# Side-chain edits in a minibinder against an Aha1-like domain

The target is the Activator of Hsp90 ATPase homologue 1/2-like C-terminal domain-containing protein from Alphaproteobacteria.

Target sequence: MSNPAEYVFEREFNAPRSLVWKAWTDPELLARWYGPNIETKIHHFDLKPGGEWRNEMVMGEKSDHSVMKFQEVAPEEKIVWHHCSADKDWNIVSNPMMPNWPKVLHTTVTFEEAGGKTKVTLVQVPMDATPEENETFAKMMRGMDNGWGSGYKIIDQILDELQNG

Starting minibinder: MEEHIKEVREALKDFPDFEMEIIDDSNPDRVKVLLRNKKTGLGIFVLIKKDGRLQILSLGTHFEFDKIEDVLEILD

Co-folded model of the target and the binder:
Amino acid sequence: MSNPAEYVFEREFNAPRSLVWKAWTDPELLARWYGPNIETKIHHFDLKPGGEWRNEMVMGEKSDHSVMKFQEVAPEEKIVWHHCSADKDWNIVSNPMMPNWPKVLHTTVTFEEAGGKTKVTLVQVPMDATPEENETFAKMMRGMDNGWGSGYKIIDQILDELQNG
Amino acid sequence: MEEHIKEVREALKDFPDFEMEIIDDSNPDRVKVLLRNKKTGLGIFVLIKKDGRLQILSLGTHFEFDKIEDVLEILD
């Protein structure tokens, strides 16, 4: 019996909610941190239910392409998207490099005001995943705190720029 | 960086189904590699950082591990 694994990552940022929201919703800022240490291109960003975020991370001669399909957008409170792997023409595909990886990740980000700071909670859950896909996700979660943390360090830099620049 | 790449190659000796292809080593602070399973032909993109940590890029979320063995044991 395998229930879907759930990844949760909470972080408090030293900035008002409006600025933290901007780091997640301005594609120029998002491109700086969502792909930490790698050239990231956002080809399309339509922040509304039914809209898409089309993302490329450049890997030498190849690129990783993703489509995030927005499900819910509550300004300064919540963003929900479904992450899917894509090909270079933005068609949704199974990840060709790891077929036992979930095809769709349901991602929820919430923003809470906390005394002049902002608490961000990120939750990722595989959608309609096989038992094998759920198990693989659960095992790989061990690396996700550090993975998301690397991007969040760049968010800290962005927030410092917005508040001091 | 060459020391970190050597550590990954040494670790791969214990995982004979996997091989590593260097995709881009032009930046001394971060090397892009493809880690491929020889039996299936499937692989993952890995970024080797100058501090020796390993970022996984091809799975639609964010991962960072201290040692490649931690990833290989999961995917074996």
């Amino acid at each position: 019996m395998s229930n879907p694994a759930e990844y949760v990552f909470e972080r408090e940022f030293n900035a008002p909610r409006s600025l933290v929201w901007k780091a997640w919703t301005d594609p120029e800022l998002l491109a700086r941190w969502y792909g930490p240490n790698i050239e990231t291109k956002i080809h399309h960003f339509d922040l509304k239910p039914g809209g898409e975020w089309r993302n490329e991370m450049v890997m030498g001669e190849k690129s990783d392409h993703s489509v995030m399909k927005f499900q819910e957008v509550a300004p300064e409170e919540k963003i929900v998207w479904h992450h899917c792997s894509a090909d270079k023409d933005w068609n949704i595909v199974s990840n060709p490099m790891m077929p036992n990886w979930p095809k769709v990740l349901h991602t929820t980000v919430t923003f809470e005001e906390a005394g002049g700071k902002t608490k961000v909670t990120l939750v990722q859950v595989p959608m309609d995943a096989t038992p094998e896909e759920n198990e693989t996700f659960a095992k790989m979660m061990r690396g996700m705190d550090n993975g998301w943390g690397s991007g969040y360090k760049i968010i800290d830099q962005i927030l410092d720029e917005l508040q001091n620049g | 960086m060459e020391e970190h790449i050597k550590e990954v190659r040494e670790a791969l000796k214990d995982f004979p189904d996997f091989e590593m292809e260097i995709i881009d080593d032009s930046n001394p602070d971060r090397v892009k590699v493809l880690l491929r399973n020889k039996k299936t032909g499937l692989g993952i993109f890995v970024l080797i950082k100058k501090d020796g940590r390993l970022q996984i890029l091809s799975l639609g979320t964010h991962f960072e591990f201290d040692k490649i063995e931690d990833v290989l044991e999961i995917l074996d």

Every structure and every effect on binding described here comes from computation, not from measurement.

## 1. Phenylalanine 45 to valine

Phe45, on the binder's third strand, rests against target Met59, Lys62 and Met97. What happens when valine replaces its ring?

Predicted binding hardly changes, and the starting design remains the running best. Valine loses Lys62 but still reaches both methionines, which may be the contacts that matter here.

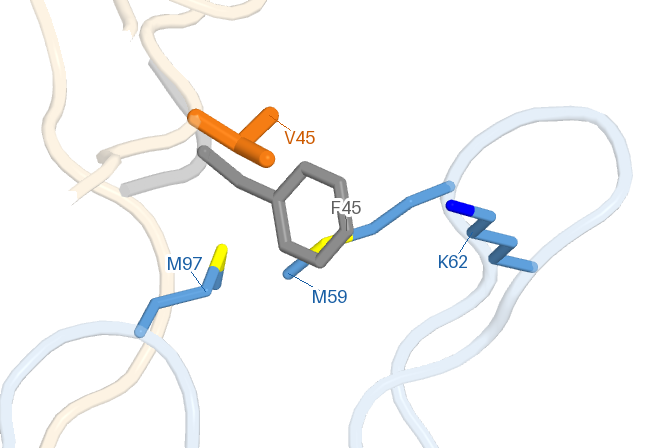
Phenylalanine 45 to valine, with the old side chain gray, the new one orange, and target Met59, Lys62 and Met97 blue. These views use one predicted model apiece and draw its polar contacts as dashes; a bond that most other predictions lack is treated as absent in the text.

## 2. Glycine 60 to serine

The binder's loop residue Gly60 only grazes target Tyr34, His83, Leu105 and Gln124. What does a serine do here?

The modelled interface deteriorates, so glycine stays. Serine lies against target His83 and hydrogen-bonds to it through the backbone, while binder Leu34 loses target Met97. Even a small side chain may shift how the binder sits.

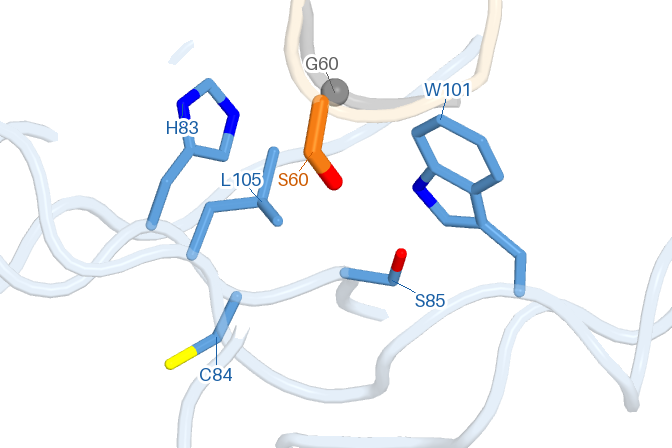
Glycine 60 to serine, near target His83, Trp101 and Leu105.

## 3. Isoleucine 44 to arginine

Ile44, on the binder's third strand, scarcely reaches target Met97 and Met98. How does a long, charged arginine compare?

The predicted effect is neutral, and the mutant is set aside. Arginine meets target Met98 and forms a salt bridge with target Asp64. The cost of partly burying a charge may cancel those gains.

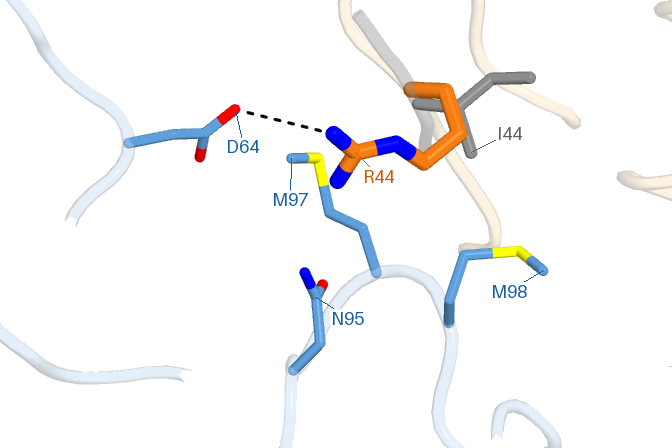
Isoleucine 44 to arginine, with target Asp64, Asn95, Met97 and Met98.

## 4. Isoleucine 44 to leucine

What if binder Ile44, at the fringe of target Met97 and Met98, becomes its isomer leucine?

This edit is predicted to improve binding, and the mutant becomes the running best. Leucine settles against target Met98, and binder Ile56 gains target Met140, though binder Arg30 and Lys32 lose contacts. Moving the branch outward probably lets the side chain fit the methionine without introducing a charge.

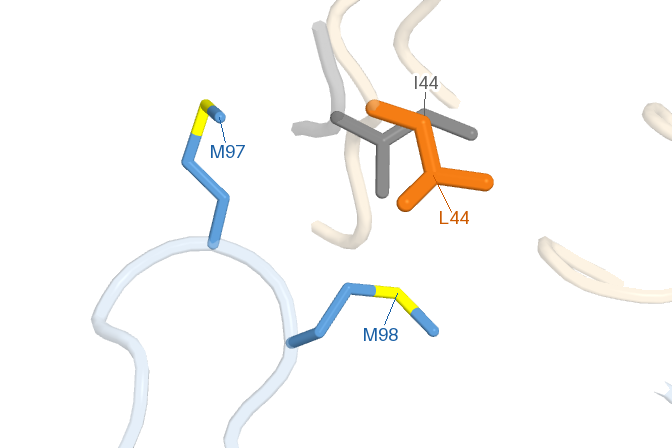
Isoleucine 44 to leucine, beside target Met97 and Met98.

## 5. Leucine 34 to valine

Leu34, on the binder's second strand, leans on target Met97. Does shortening it to valine matter?

The modelled interface is about as good as before, and leucine stays. Valine nearly loses Met97, but a new salt bridge between binder Glu21 and target Lys62, among other shifts, may compensate.

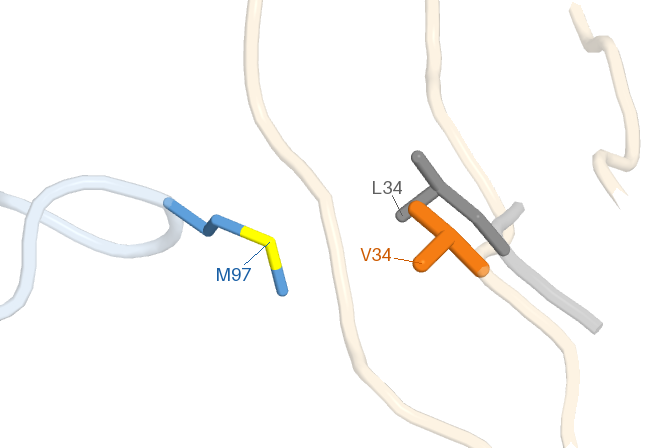
Leucine 34 to valine, beside target Met97.

## 6. Leucine 44 to glycine

In the running best, Leu44 contacts target Met98. What follows when glycine takes its place?

The predicted effect is negative, so leucine is retained. Glycine loses Met98 and merely brushes target Met97, while binder Leu42 comes away from target Pro99. This supports the idea that nonpolar bulk here helps seat the target's loop.

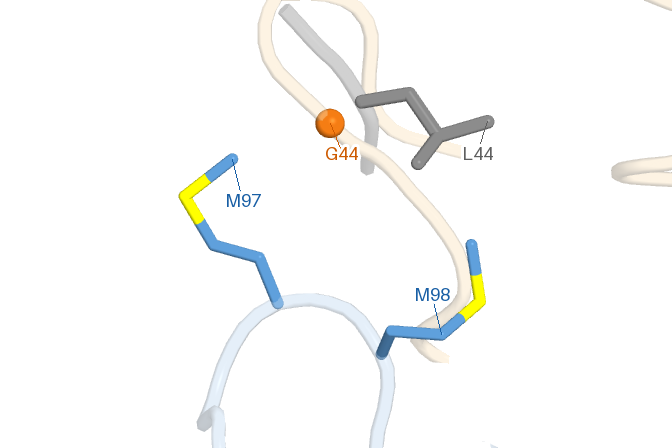
Leucine 44 to glycine, with target Met97 and Met98.

## 7. Lysine 32 to isoleucine and serine 58 to glycine

Lys32, on the binder's second strand, now only skims target Val58 and Met59, and binder loop residue Ser58 hardly meets target Asp64. How do isoleucine and glycine fare in their respective places?

Together they improve the modelled interface, and both are carried forward. Ile32 lies against target Met59, as do binder Ile23 and Asp24, while Gly58 makes little contact. A nonpolar neighbour plausibly suits that methionine better than lysine does, but neither edit is tested alone.

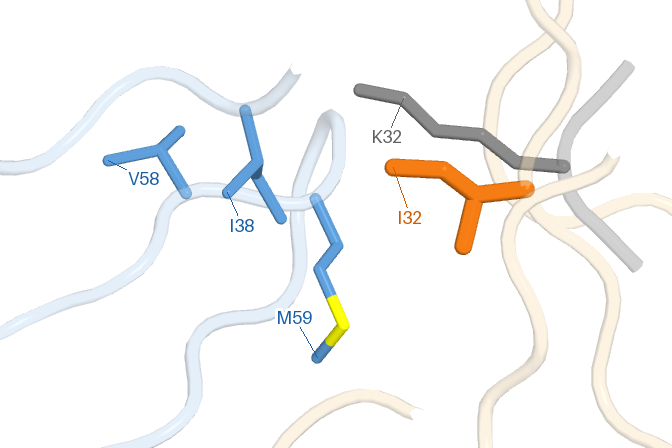
Lysine 32 to isoleucine, with target Ile38, Val58 and Met59.

## 8. Leucine 34 to methionine

Binder Leu34 still sits against target Met97. Would a more flexible methionine make a difference?

Predicted binding holds level, leaving the running best as it is. Methionine makes the same contact, suggesting that this position tolerates several nonpolar shapes.

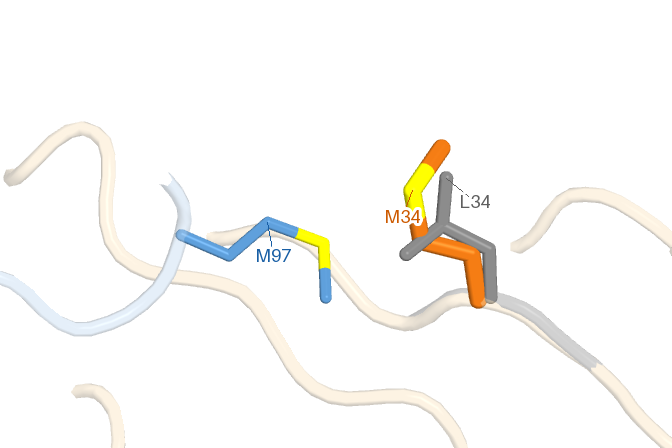
Leucine 34 to methionine, next to target Met97.

## 9. Phenylalanine 65 to serine

Phe65, on the binder's fifth strand, lies against Arg142 and Gly143 in a target helix. What comes of trading it for a small, polar serine?

The predicted effect is positive, and serine joins the running best. It has no lasting target contact, so its own interactions do not explain the gain. Elsewhere some contacts lapse, while binder Leu47, Ile56 and Gly60 engage target Ile38, Met140 and His83, respectively. Removing the ring may let the binder settle better.

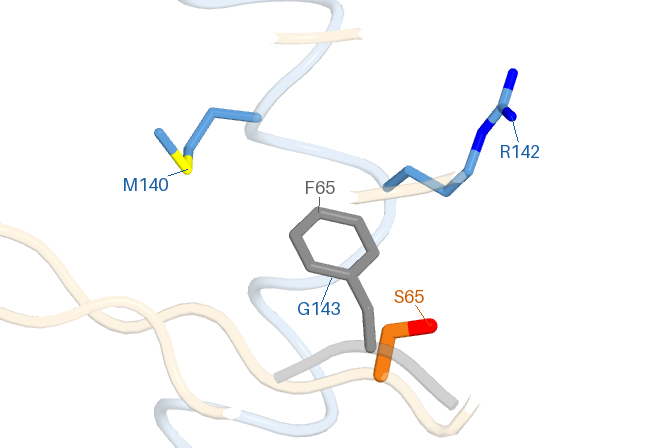
Phenylalanine 65 to serine, near target Met140, Arg142 and Gly143.

## 10. Leucine 57 to valine

Leu57, in a binder loop, touches target Ile38 and Met59. How does the shorter valine perform?

The modelled interface neither improves nor deteriorates appreciably, and leucine remains. Valine keeps both partners and adds target Met57, so either side chain seems adequate for this nonpolar patch.

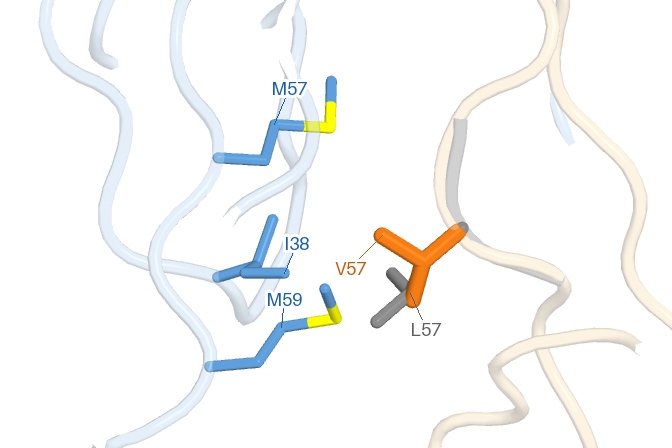
Leucine 57 to valine, with target Ile38, Met57 and Met59.

## 11. Leucine 42 to methionine

Leu42, on the binder's third strand, runs along target loop residues Met98, Pro99 and Asn100. What does methionine change?

It changes little in predicted binding and is not adopted. Of those partners it keeps only Pro99, but binder Leu59 picks up target Met98, perhaps offsetting the loss.

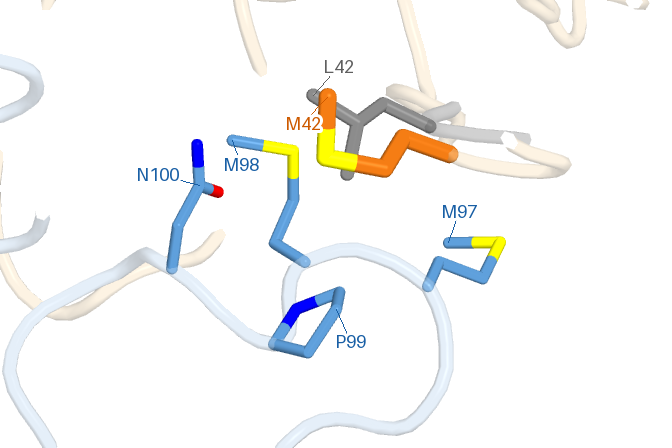
Leucine 42 to methionine, alongside target Met97, Met98, Pro99 and Asn100.

## 12. Glutamate 64 to methionine and glutamate 73 to alanine

Glu64, on the binder's fifth strand, touches target Asn146 and hydrogen-bonds to target Ser150 and, backbone to backbone, Gly143. Glu73, in the binder's second helix, contacts target Lys139 and forms a salt bridge with target Arg142. What if they become methionine and alanine?

The pair has a neutral predicted effect, and both glutamates stay. The salt bridge and the Ser150 hydrogen bond disappear, but both backbone hydrogen bonds survive, and methionine rests on Asn146 and Ser150. The charges may be dispensable, or the edits may offset each other.

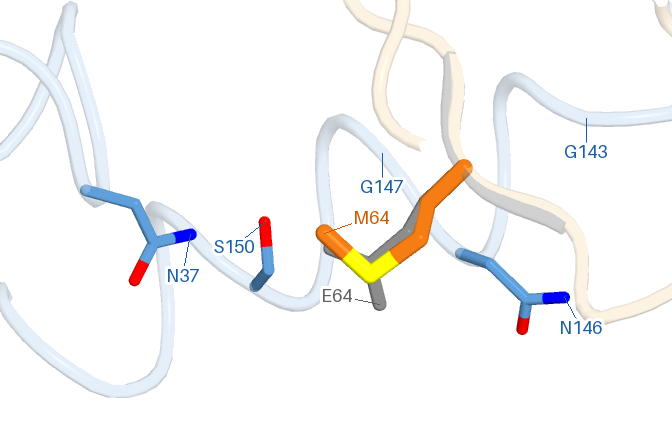
Glutamate 64 to methionine, with target Gly143, Asn146 and Ser150.

## 13. Leucine 42 to lysine

How would a positively charged lysine serve where binder Leu42 meets target Met98, Pro99 and Asn100?

Binding is predicted to be much the same, so the running best stands. Lysine retains only Asn100 and forms a salt bridge with target Glu132, apparently an even trade for the lost nonpolar contact.

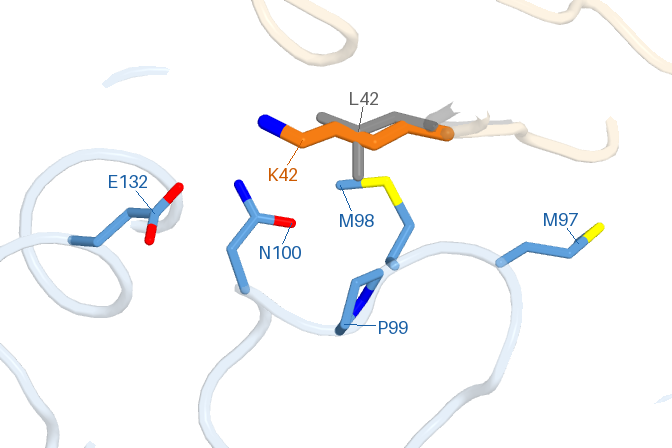
Leucine 42 to lysine, with target Met98, Pro99, Asn100 and Glu132.

## 14. Aspartate 24 to serine

Asp24, on the binder's first strand, touches target Met59 and Gly60 and hydrogen-bonds to the latter's backbone. What happens with serine?

The predicted effect is negligible, and aspartate is kept. Serine falls almost out of reach of both residues, while binder Ile23 regains target Met59, possibly making up the difference.

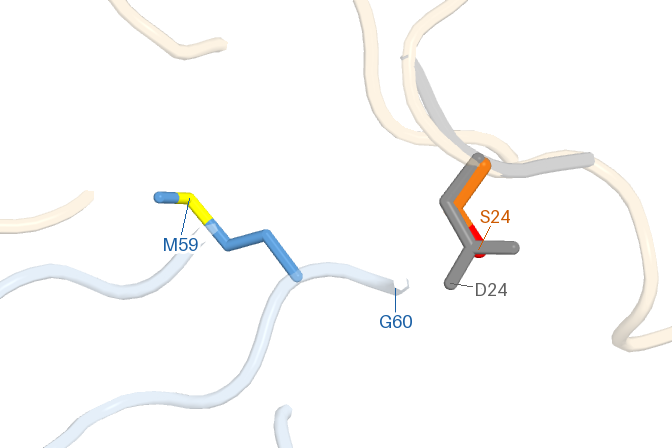
Aspartate 24 to serine, beside target Met59 and Gly60.

## 15. Leucine 42 to glutamate and histidine 62 to asparagine

Binder Leu42 contacts target Met98 through Asn100. Binder loop residue His62 nestles among target Tyr34, Pro36, Gly147 and Trp148, hydrogen-bonding to the Tyr34 backbone. How do glutamate at 42 and asparagine at 62 compare?

Predicted binding stays roughly level, and neither edit is carried forward. Glutamate keeps only Pro99, and asparagine only Gly147 and Trp148. The contacts do not explain why these losses cost so little.

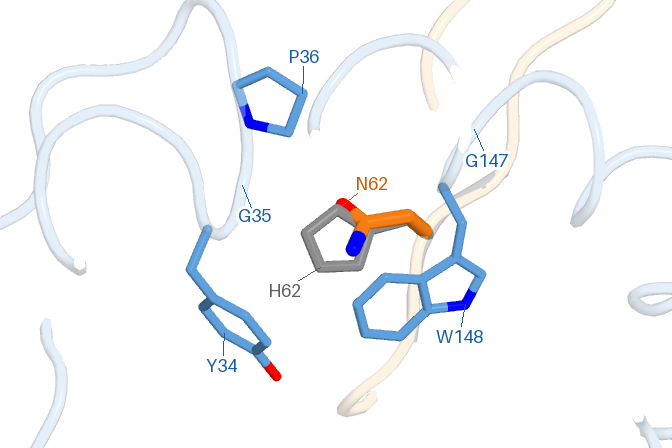
Histidine 62 to asparagine, among target Tyr34, Pro36, Gly147 and Trp148.

## 16. Glycine 60 to isoleucine and phenylalanine 63 to tyrosine

The backbone of binder Gly60 now hydrogen-bonds to target His83 and Gln124, while Phe63, on the binder's fifth strand, covers target Met140 and Gly143. What results from enlarging them to isoleucine and tyrosine?

The combination is predicted to impair binding and is dropped. Isoleucine presses against target His83, Cys84, Ser85, Val104 and Leu105 and loses the Gln124 bond, whereas tyrosine keeps the ring's partners. Crowding at position 60 would fit the earlier serine result there, though tyrosine could also contribute.

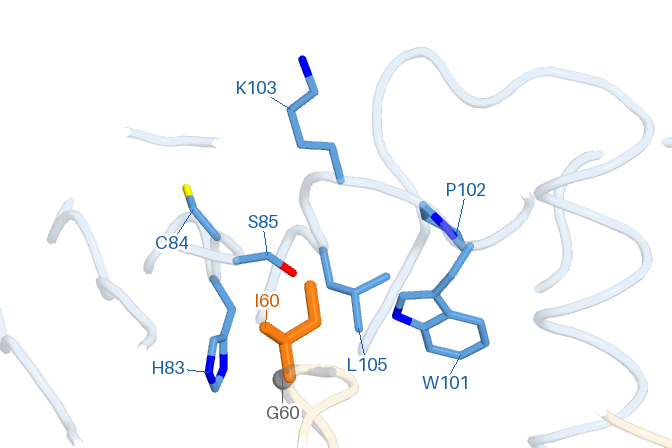
Glycine 60 to isoleucine, near target His83, Cys84, Ser85 and Leu105.

## The overall best and what the target wants

The best design carries lysine 32 to isoleucine, isoleucine 44 to leucine, serine 58 to glycine and phenylalanine 65 to serine. Its predicted binding is far better than the starting design's, and its interface is modelled with confidence.

Final sequence: MEEHIKEVREALKDFPDFEMEIIDDSNPDRVIVLLRNKKTGLGLFVLIKKDGRLQILGLGTHFESDKIEDVLEILD

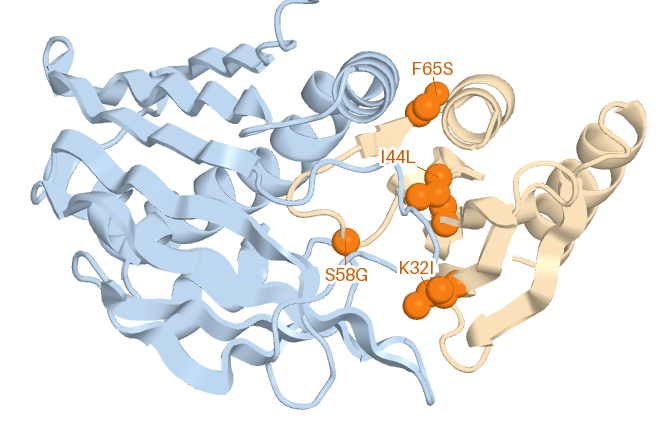
The whole final complex, with the target pale blue, the binder pale orange and the side chains that differ from the start as orange spheres.

The predictions favor nonpolar side chains around the target's methionines. Binder Leu44 against target Met98 is the clearest case, outranking isoleucine, arginine and glycine. Binder Ile32, Phe45 and Leu57 gather around target Met59, and binder Leu34 and Phe45 meet target Met97. Positions 34, 45 and 57 each tolerate valine, while Ile32 is supported only in combination with Gly58.

In the model, backbone hydrogen bonds join binder Gly43 and Glu64 to target Met97 and Gly143. Binder Leu59 and Thr61 lie against target Trp101, and the threonine also hydrogen-bonds to target Gln124 and Trp148, although no mutant tests these two residues.

The predictions also favor keeping glycine at binder position 60 and choosing small serine over phenylalanine at 65, whereas position 42 accepts varied chemistry. They argue against adding a side chain at 60 or removing the one at 44, and they show no net reward for new salt bridges from 42 or 44.